# Minibinder recognition of a 2'-5' RNA ligase

The target was a 2'-5' RNA ligase from Micrococcales, or possibly one domain of it.

Target sequence: MRSYAVVALFDPLEINATISRSEWPAHVTLASNFTAASTLDRLLDLVTQAAAAAEPLNVRFGEQALFGPNHDVRVRLVDSEQAVGVHIRLADLLESLPGFAAEEPAYWREVYRPHLTLGPSVTAAEGDRETANSVAVVEILGSDAKVLALLRLRGAR

The binder, a 66-residue miniprotein with three helices, began as: MFEELKKVLKGSNGEELLKAYEKVENFKKQIAAEDPDIPEDSPLVKAMKKAYKEYAKAAVKYYKAQ

Modelled complex:
Amino acid sequence: MRSYAVVALFDPLEINATISRSEWPAHVTLASNFTAASTLDRLLDLVTQAAAAAEPLNVRFGEQALFGPNHDVRVRLVDSEQAVGVHIRLADLLESLPGFAAEEPAYWREVYRPHLTLGPSVTAAEGDRETANSVAVVEILGSDAKVLALLRLRGAR
Amino acid sequence: MFEELKKVLKGSNGEELLKAYEKVENFKKQIAAEDPDIPEDSPLVKAMKKAYKEYAKAAVKYYKAQ
């Protein structure tokens, strides 16, 4: 069964780019790793619906935290009500798919906390502000991730 | 992912979470053996949705106990 994620990007990536997960550019996850048996076209339709009315995501970088089942993944929390809104719409739509399962459901819906994963090539200072202008749908391929689609955030107006 | 969960899960809440995860994984295998266009209202898809909700509840319960 194929595995996916949906992420907001500060800088666009190329469709079909395959990048090591440790070398991914700065991003905010909107829907963490999940499986589904759906066709790609149906998946993309649902993601497009969830993002259709969204403005570009204005984020403020907050405190660090430790995530993951071992509490060992360093993240920078982000303030963005827009990201929370998109996540809830994604959850509502994606959870209808055959074979849907989030890998870490304890971080979904009311428990979702938008964040940026820190790493050697990804840093963000507390108090900094950035705008994410696009959403990517990616396939998780072991240690790599492949960009399946890129959606520009335009807003309803 | 499953092997990492086994290493960190502790206690009866951890055992409950692992059982729920295995049930979801078993349904995933059954759905993967079907046509990609399996209907949402099929009994197998409904059964997996129920198993996933139980897994999600067990995950939240486990993380709250940490």
């Amino acid at each position: 069964m194929r595995s996916y994620a949906v992420v907001a990007l500060f800088d666009p990536l190329e469709i079909n780019a395959t990048i090591s997960r440790s070398e991914w550019p700065a991003h905010v996850t909107l829907a963490s790793n999940f499986t589904a048996a759906s066709t790609l076209d149906r998946l993309l339709d649902l993601v497009t619906q969830a993002a259709a009315a969204a403005e570009p995501l204005n984020v403020r970088f907050g405190e660090q935290a430790l995530f993951g089942p071992n509490h060992d993944v360093r993240v920078r929390l982000v303030d963005s009500e827009q990201a929370v809104g998109v996540h809830i719409r994604l959850a509502d739509l994606l959870e209808s798919l055959p074979g849907f399962a989030a890998e870490e459901p304890a971080y979904w819906r009311e428990v979702y906390r938008p964040h940026l994963t820190l790493g050697p090539s990804v840093t963000a200072a507390e108090g900094d502000r950035e705008t994410a202008n696009s959403v990517a749908v990616v396939e998780i391929l072991g240690s790599d991730a492949k960009v399946l689609a890129l959606l520009r955030l335009r807003g309803a107006r | 992912m499953f092997e990492e969960l086994k290493k960190v899960l502790k206690g009866s809440n951890g055992e409950e979470l692992l059982k729920a995860y295995e049930k979801v994984e078993n349904f995933k295998k059954q759905i993967a053996a079907e046509d990609p266009d399996i209907p949402e209202d099929s009994p197998l898809v409904k059964a997996m949705k129920k198993a996933y909700k139980e897994y999600a509840k067990a995950a939240v319960k486990y993380y709250k106990a940490q």

The site consisted mostly of loops. It centered on the target's stretch from Glu95 and Ser96, in a helix, through the loop running to Tyr107, with Met1 and residues from Thr35 to Arg42 alongside. All structures were predicted, and every outcome came from comparing modelled interfaces rather than from measurement. Each variant was made from, and judged against, the best design up to that point, called the template.

1. The first variant changed valine 8 to isoleucine, isoleucine 31 to aspartate and aspartate 37 to glycine. Predicted affinity fell sharply, and no reliable binding arrangement emerged. In the template, Val8 of helix 1 had touched the target's Asn70, Ile31 of helix 2 had rested on its Met1 and Gly99, and the loop residue Asp37 had grazed its Thr39. A charge in place of Ile31 may have suited that nonpolar patch poorly, but the swaps were not separated.

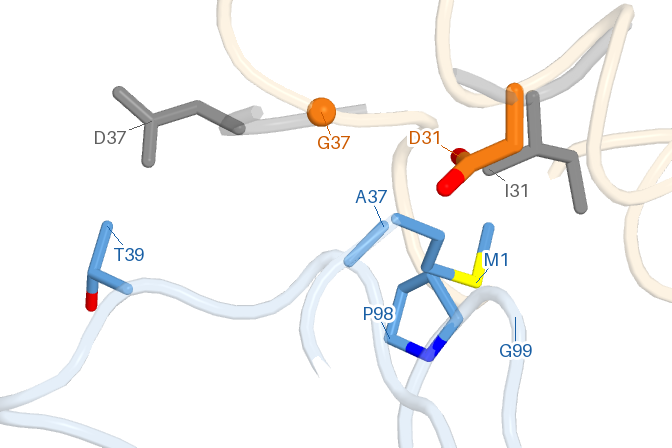
Isoleucine 31 to aspartate and aspartate 37 to glycine, overlaid on the template's pose near the target's Met1, Thr39 and Gly99, with old side chains gray, new ones orange and target residues blue. Only one of the repeated predictions is pictured each time, with dashes for its possible hydrogen bonds; some don't hold up in repeat predictions, and the text doesn't count them.

2. Swapping leucine 5 to tryptophan, in helix 1, was expected to enhance affinity. The leucine had made no lasting contact, whereas the indole lay against the target's Pro69 and Tyr107 and hydrogen-bonded to its Glu104. The binder's Asp35 also met the target's Ala37. Tryptophan's greater reach, broad face and ring NH plausibly explained the gain. This variant became the template.

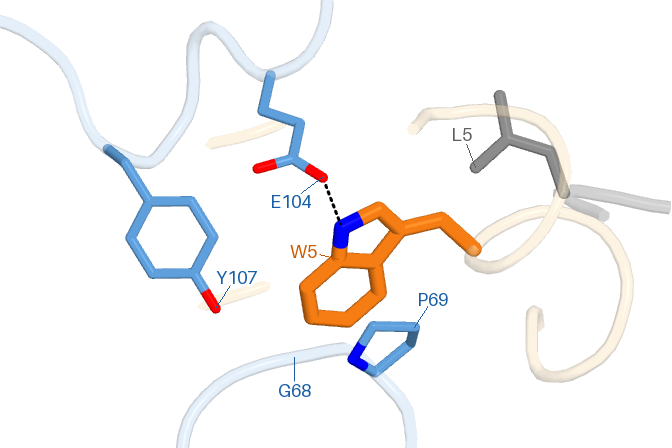
Leucine 5 to tryptophan, with the target's Gly68, Pro69, Glu104 and Tyr107.

3. With methionine 1 to serine and proline 36 to aspartate, the design ranked higher. The binder's N-terminal methionine had only brushed the target's Glu103, neither new residue made a steady contact, and the binder's Asp35 left the target's Ala37. The contacts therefore did not explain the improvement. Both loop swaps were carried forward.

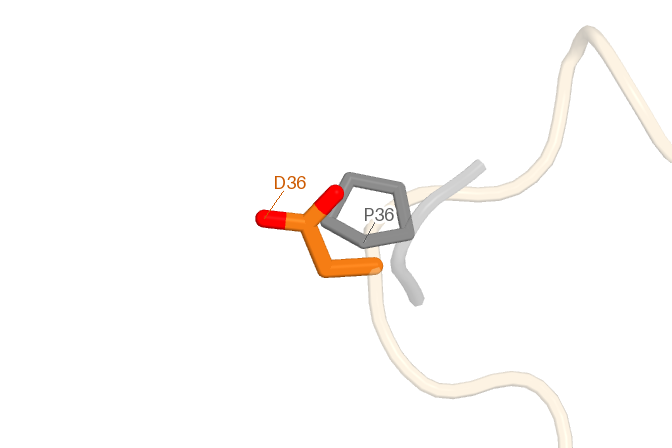
Proline 36 to aspartate, with no target residue near enough to be drawn.

4. Lysine 49 to tyrosine and alanine 59 to serine, both in helix 3, were predicted to be severely damaging. The model could no longer place the binder with confidence. Lys49 had lightly touched the target's Glu95, and Ala59 its Pro105 and Ala106. Losing a flexible cation near a glutamate, or adding a hydroxyl beside nonpolar residues, could have been responsible.

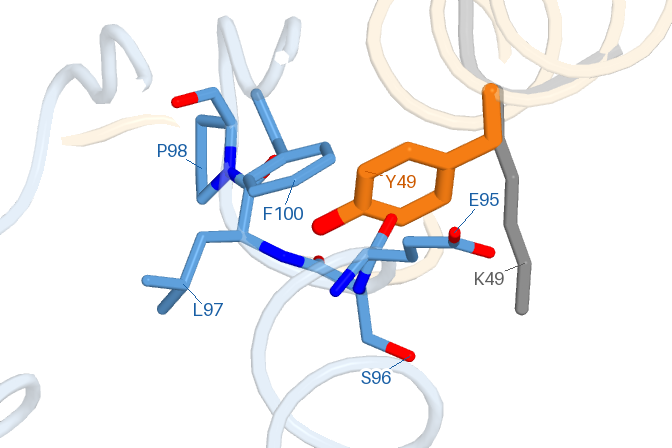
Lysine 49 to tyrosine, overlaid on the template's pose near the target's Glu95, Ser96 and Pro98.

5. The next variant combined lysine 28 to phenylalanine, glutamate 40 to aspartate and lysine 49 to arginine. It ranked far lower and had no dependable pose. The template's Lys28, in helix 2, had lain against the target's Met1 and Thr35. Its loop residue Glu40 had formed a salt bridge with the target's Arg42 and touched Pro98. A shorter acid might not have spanned that gap, though the other swaps could also have contributed.

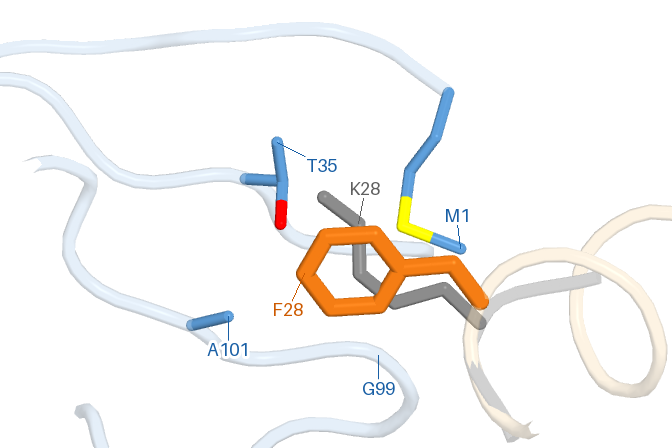
Lysine 28 to phenylalanine, overlaid on the template's pose near the target's Met1 and Thr35.

6. When lysine 28 to leucine was joined by methionine 48 to histidine and valine 60 to tyrosine, predicted affinity was much lower. The binding mode became uncertain. Besides Lys28, these swaps altered two helix 3 residues: Met48, which had covered the target's Gly99, and Val60, which had met its Ala106. Both hydrophobic replacements of Lys28 had now fared badly, but neither had been tested alone.

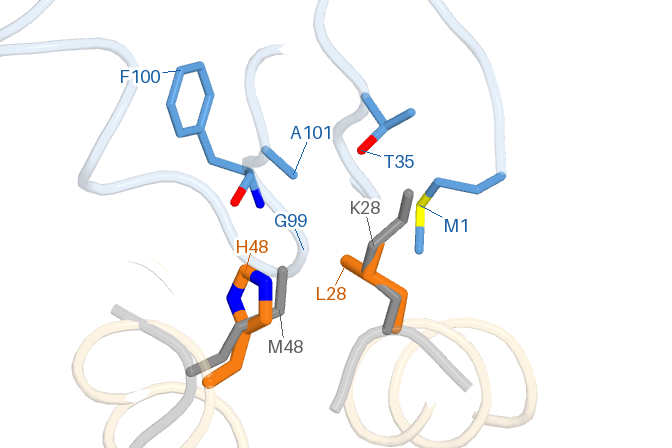
Lysine 28 to leucine and methionine 48 to histidine, with the target's Met1, Thr35, Gly99 and Phe100.

7. Tyrosine 63 to phenylalanine, near the end of helix 3, was expected to reduce affinity. Without its hydroxyl, the ring contacted the target's Ala106 instead of Tyr107. The binder's Ile31 lost the target's Pro98 and its Tyr52 lost Glu95, although its Trp5 picked up contacts with the target's Gly68, Pro69 and Glu104. No hydrogen bond had been seen from the hydroxyl, so the cost may have come from a subtle change in seating.

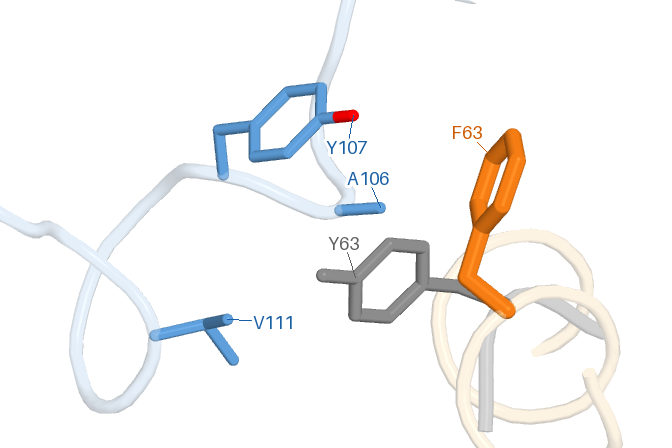
Tyrosine 63 to phenylalanine, with the target's Ala106, Tyr107 and Val111.

8. A variant carrying serine 1 to methionine and methionine 48 to histidine ranked lower. The restored methionine reached the target's Glu103 and Glu104. The histidine kept the contact with the target's Gly99, added Phe100 and hydrogen-bonded to that residue's backbone, while the binder's Trp5 engaged the target's Pro69 and Glu104. These additions did not account for the decline. Partly burying a polar imidazole may have cost more than its bond returned.

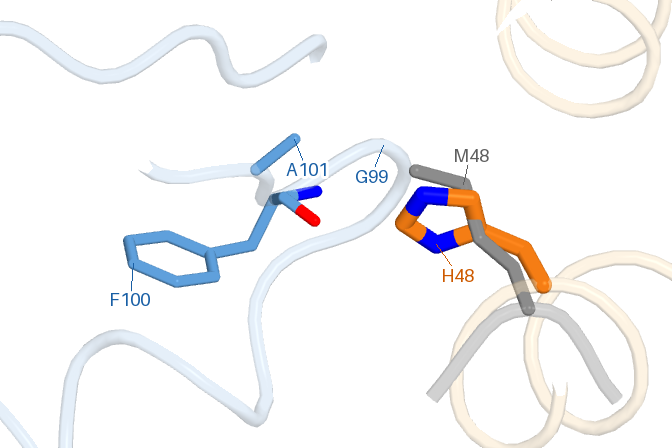
Methionine 48 to histidine, with the target's Gly99, Phe100 and Ala101.

9. After the swap of alanine 32 to arginine in helix 2, predicted affinity fell. The alanine had just reached the target's Met1, but the arginine found no stable partner, and the binder's neighboring Ile31 lost the target's Pro98. A long, charged side chain apparently offered nothing here and may have disturbed the adjacent packing.

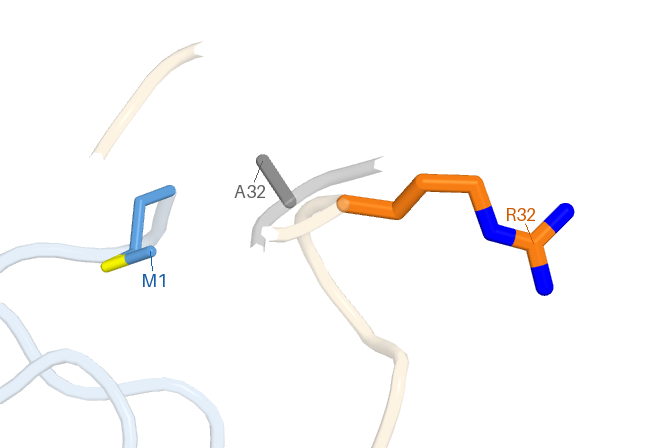
Alanine 32 to arginine, with the target's Met1.

10. Aspartate 37 to glutamate, valine 45 to alanine and lysine 49 to arginine together raised predicted affinity. Glu37, longer than the aspartate, hydrogen-bonded to the backbone of the target's Thr39. In helix 3, Ala45 still met the target's Pro98, and Arg49 lay against Ser96 and bonded to the backbones of Glu95 and Ser96. Guanidinium groups suit the exposed carbonyls at the end of a helix. The binder's Tyr55 also gained a bond to the target's Glu103 backbone, while its Ile31 lost Pro98 and Gly99. No swap could claim sole credit, and Arg49 had also appeared in variant 5. All three entered the template.

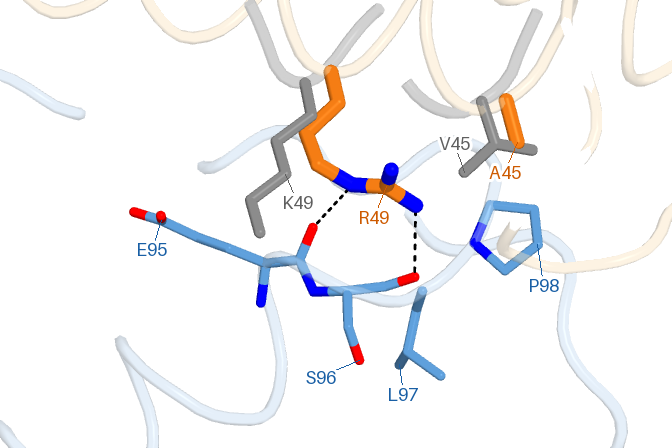
Lysine 49 to arginine and valine 45 to alanine, with the target's Glu95, Ser96, Leu97 and Pro98.

11. Valine 8 to histidine, paired with tyrosine 52 to asparagine, ranked far lower. Tyr52, in helix 3, had spread across the target's Glu95, Phe100, Ala101, Ala102 and Pro105, of which asparagine retained only Phe100. The binder shifted, and its His8 bonded to the backbone of the target's Pro69. Meanwhile Ala45 lost the target's Pro98, and Arg49 and Tyr55 lost their bonds to its Glu95 and Glu103. New peripheral contacts seemingly could not replace the central ring.

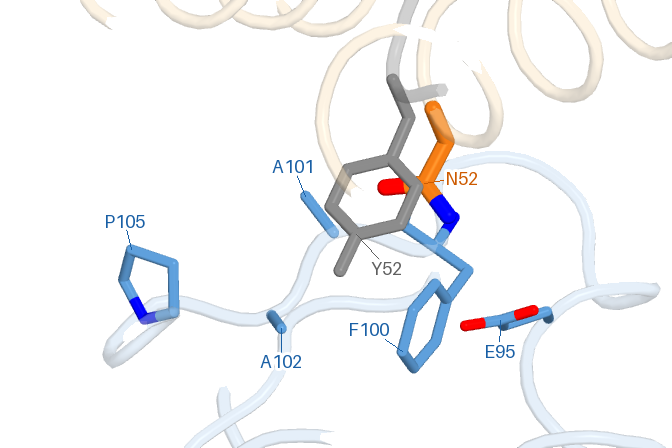
Tyrosine 52 to asparagine, with the target's Glu95, Phe100, Ala101, Ala102 and Pro105.

12. The loop swaps glutamate 37 to arginine and isoleucine 38 to valine were predicted to be tolerated, with essentially no change in rank. Valine preserved the contact with the target's Pro98, and the binder's Asp36 met the target's Ala37. Arginine gave up the bond to the target's Thr39, and Tyr55 lost its bond to Glu103, which suggested that neither bond was indispensable. The template was retained.

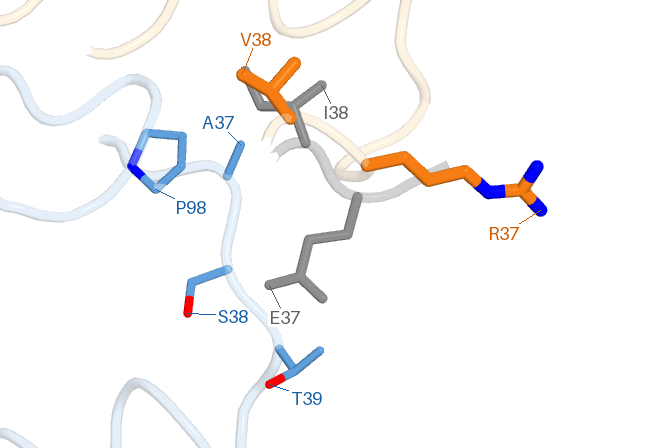
Glutamate 37 to arginine and isoleucine 38 to valine, with the target's Ala37, Thr39 and Pro98.

13. Valine 8 to histidine and tyrosine 52 to asparagine were next combined with valine 60 to threonine. Predicted affinity dropped steeply. His8 hydrogen-bonded to the target's Pro69 backbone and Asn70, and Thr60 to its Glu110, but Asn52 again touched only Phe100. The binder's Ala56 left the target's Pro105, Arg49 lost its bond to Glu95, and Tyr55 switched from the backbone of Glu103 to that of Ala102. Outlying polar bonds appeared to be a poor exchange for central packing.

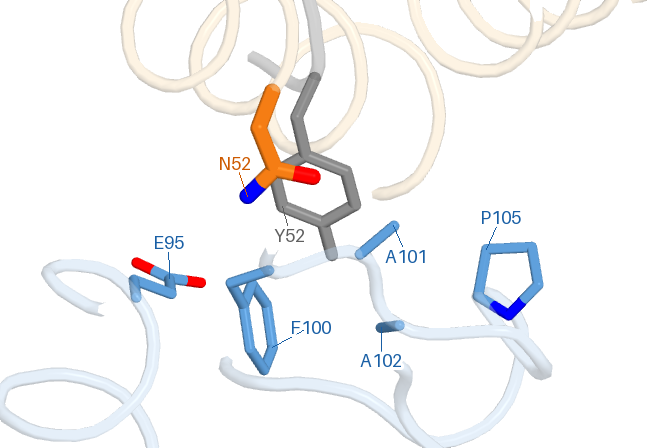
Tyrosine 52 to asparagine in this variant, with the target's Glu95, Phe100, Ala102 and Pro105.

14. Glutamate 40 to leucine with methionine 48 to leucine was expected to reduce affinity greatly. No convincing complex was modelled. Leucine could not reproduce Glu40's salt bridge to the target's Arg42, and its branched shape may have fitted over the target's Gly99 less well than the pliable Met48. Either loss could have mattered.

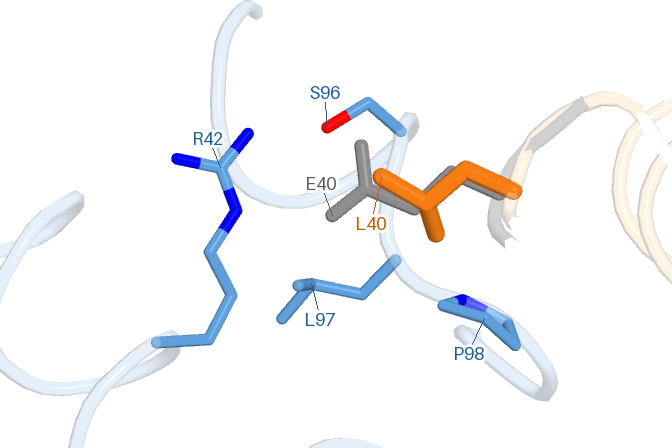
Glutamate 40 to leucine, overlaid on the template's pose near the target's Arg42, Ser96 and Pro98.

15. For glutamate 4 to phenylalanine, isoleucine 31 to tyrosine and arginine 49 to lysine, predicted affinity was far lower. Phe4, in helix 1, found the target's Pro69. Tyr31 extended beyond the target's Met1 to Ala37, Pro98 and Gly99, bonding to the last one's backbone. However, Lys49 kept only the backbone bond to the target's Ser96, and the binder's Ile38 and Ala45 both lost Pro98. The bulky tyrosine may have crowded them off that proline.

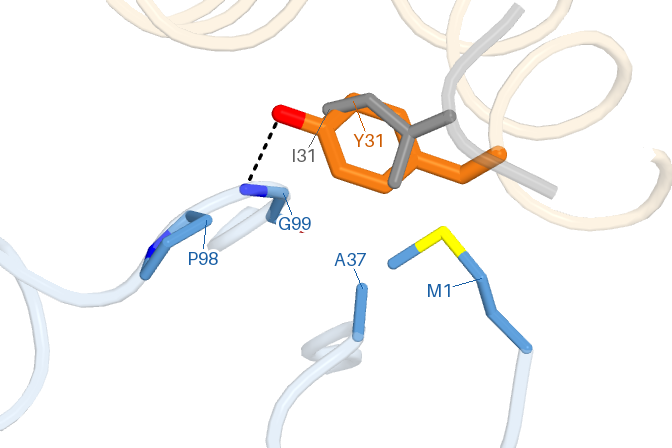
Isoleucine 31 to tyrosine, with the target's Met1, Ala37, Pro98 and Gly99.

16. On its own, tyrosine 52 to asparagine was predicted to be highly damaging. The binder had no well-defined position on the target. This swap was thus sufficient for a loss like those of variants 11 and 13. A short, polar amide presumably could not cover the largely nonpolar surface from the target's Phe100 to Pro105 as the aromatic ring had.

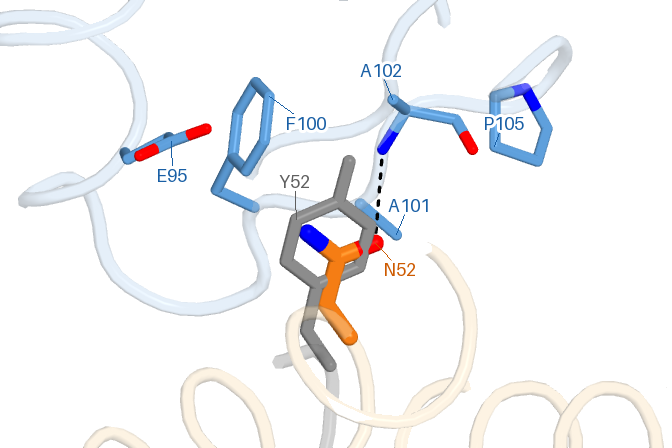
Tyrosine 52 to asparagine as a single swap, with the target's Phe100, Ala101, Ala102 and Pro105.

17. Isoleucine 31 to phenylalanine, alanine 45 to arginine and tyrosine 52 to leucine gave a design that ranked much lower. Its docking was unresolved. The swaps added bulk beside the target's Met1, set a large cation against its Pro98 and removed the ring over its Phe100. The result was consistent with a need for more than hydrophobicity at position 52, without establishing it.

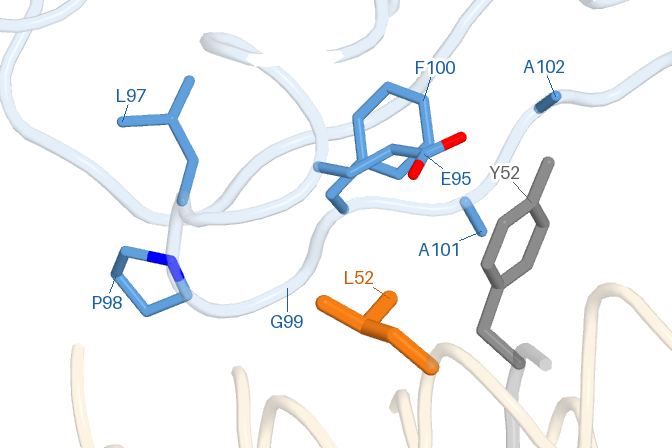
Tyrosine 52 to leucine, with the target's Glu95, Phe100, Ala101 and Ala102.

18. With glutamate 37 to alanine, glutamate 40 to arginine and tyrosine 55 to arginine, predicted affinity fell a long way. The model settled on no trustworthy arrangement. Arg40 would have faced a like charge in the target's Arg42, and helix 3 lost the Tyr55 ring that had rested on the target's Pro105 and bonded to the Glu103 backbone. These seemed likelier causes than the loss of Glu37, which had been tolerated in variant 12.

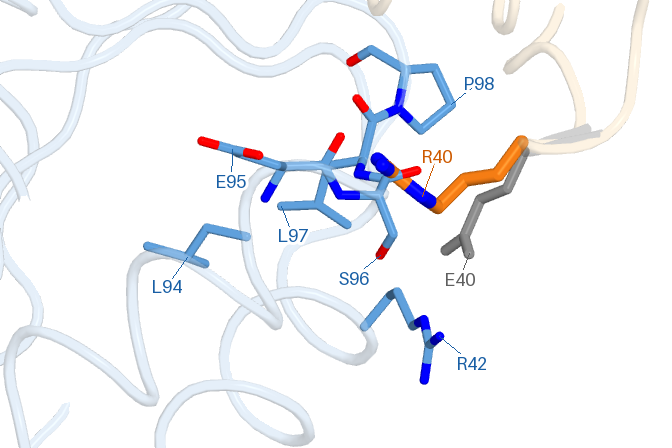
Glutamate 40 to arginine, overlaid on the template's pose near the target's Arg42, Glu95 and Ser96.

19. Alanine 56 to phenylalanine, in helix 3, ranked far lower. The ring kept alanine's contact with the target's Pro105 and reached its Trp108, Arg109 and Glu110. The binder's Lys28 and Ala59 also gained contacts, but its Tyr52 lost the target's Pro105, and Arg49 and Tyr55 lost their backbone bonds to Glu95 and Glu103. The phenylalanine probably acted as a wedge where alanine had let the helix sit close.

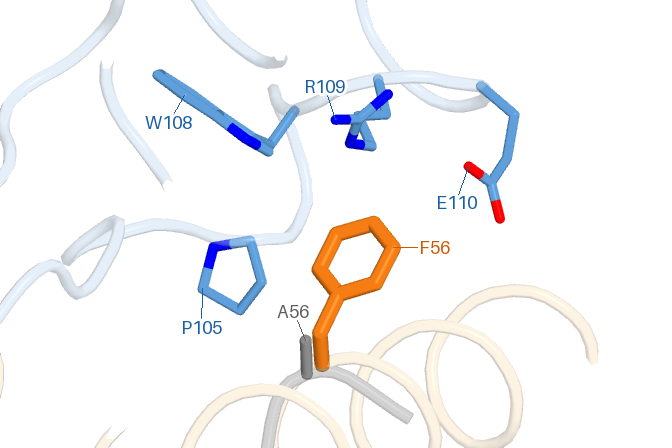
Alanine 56 to phenylalanine, with the target's Pro105, Trp108, Arg109 and Glu110.

Variant 10 was the best design overall, ranking far above the start with a confidently predicted interface. It differed from the start by Ser1, Trp5, Asp36, Glu37, Ala45 and Arg49.

Final sequence: SFEEWKKVLKGSNGEELLKAYEKVENFKKQIAAEDDEIPEDSPLAKAMRKAYKEYAKAAVKYYKAQ

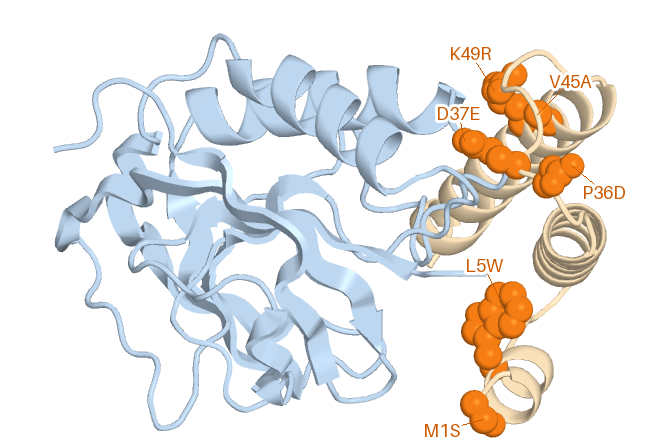
The final complex, with the target pale blue, the binder pale orange and the side chains that differ from the start as orange spheres.

The predictions favored a binder whose third helix lay close along the target's loop from Pro98 to Ala106. The clearest preferences, each shown by a single swap, were for tyrosine at 52 over the target's Phe100 to Pro105, a small residue at 56 against its Pro105, and tyrosine over phenylalanine at 63. Alanine was preferred to arginine at 32. Tryptophan at 5 was also predicted to be advantageous, although its contacts came and went and were not steady in the final complex.

Evidence from combined swaps was less direct. It favored glutamate at 40 opposite the target's Arg42, arginine at 49 for the Glu95 and Ser96 backbone, methionine at 48 over Gly99 and tyrosine at 55 beside Pro105. It also supported lysine at 28 and isoleucine at 31 near the target's Met1, and modest aliphatic side chains at 38 and 45 around its Pro98. Position 37 appeared permissive. The predictions argued against removing the central aromatic ring, giving up the glutamate at 40, or adding bulk at 31 or 56, since extra contacts repeatedly failed to compensate when the packing along the target's loop was disturbed.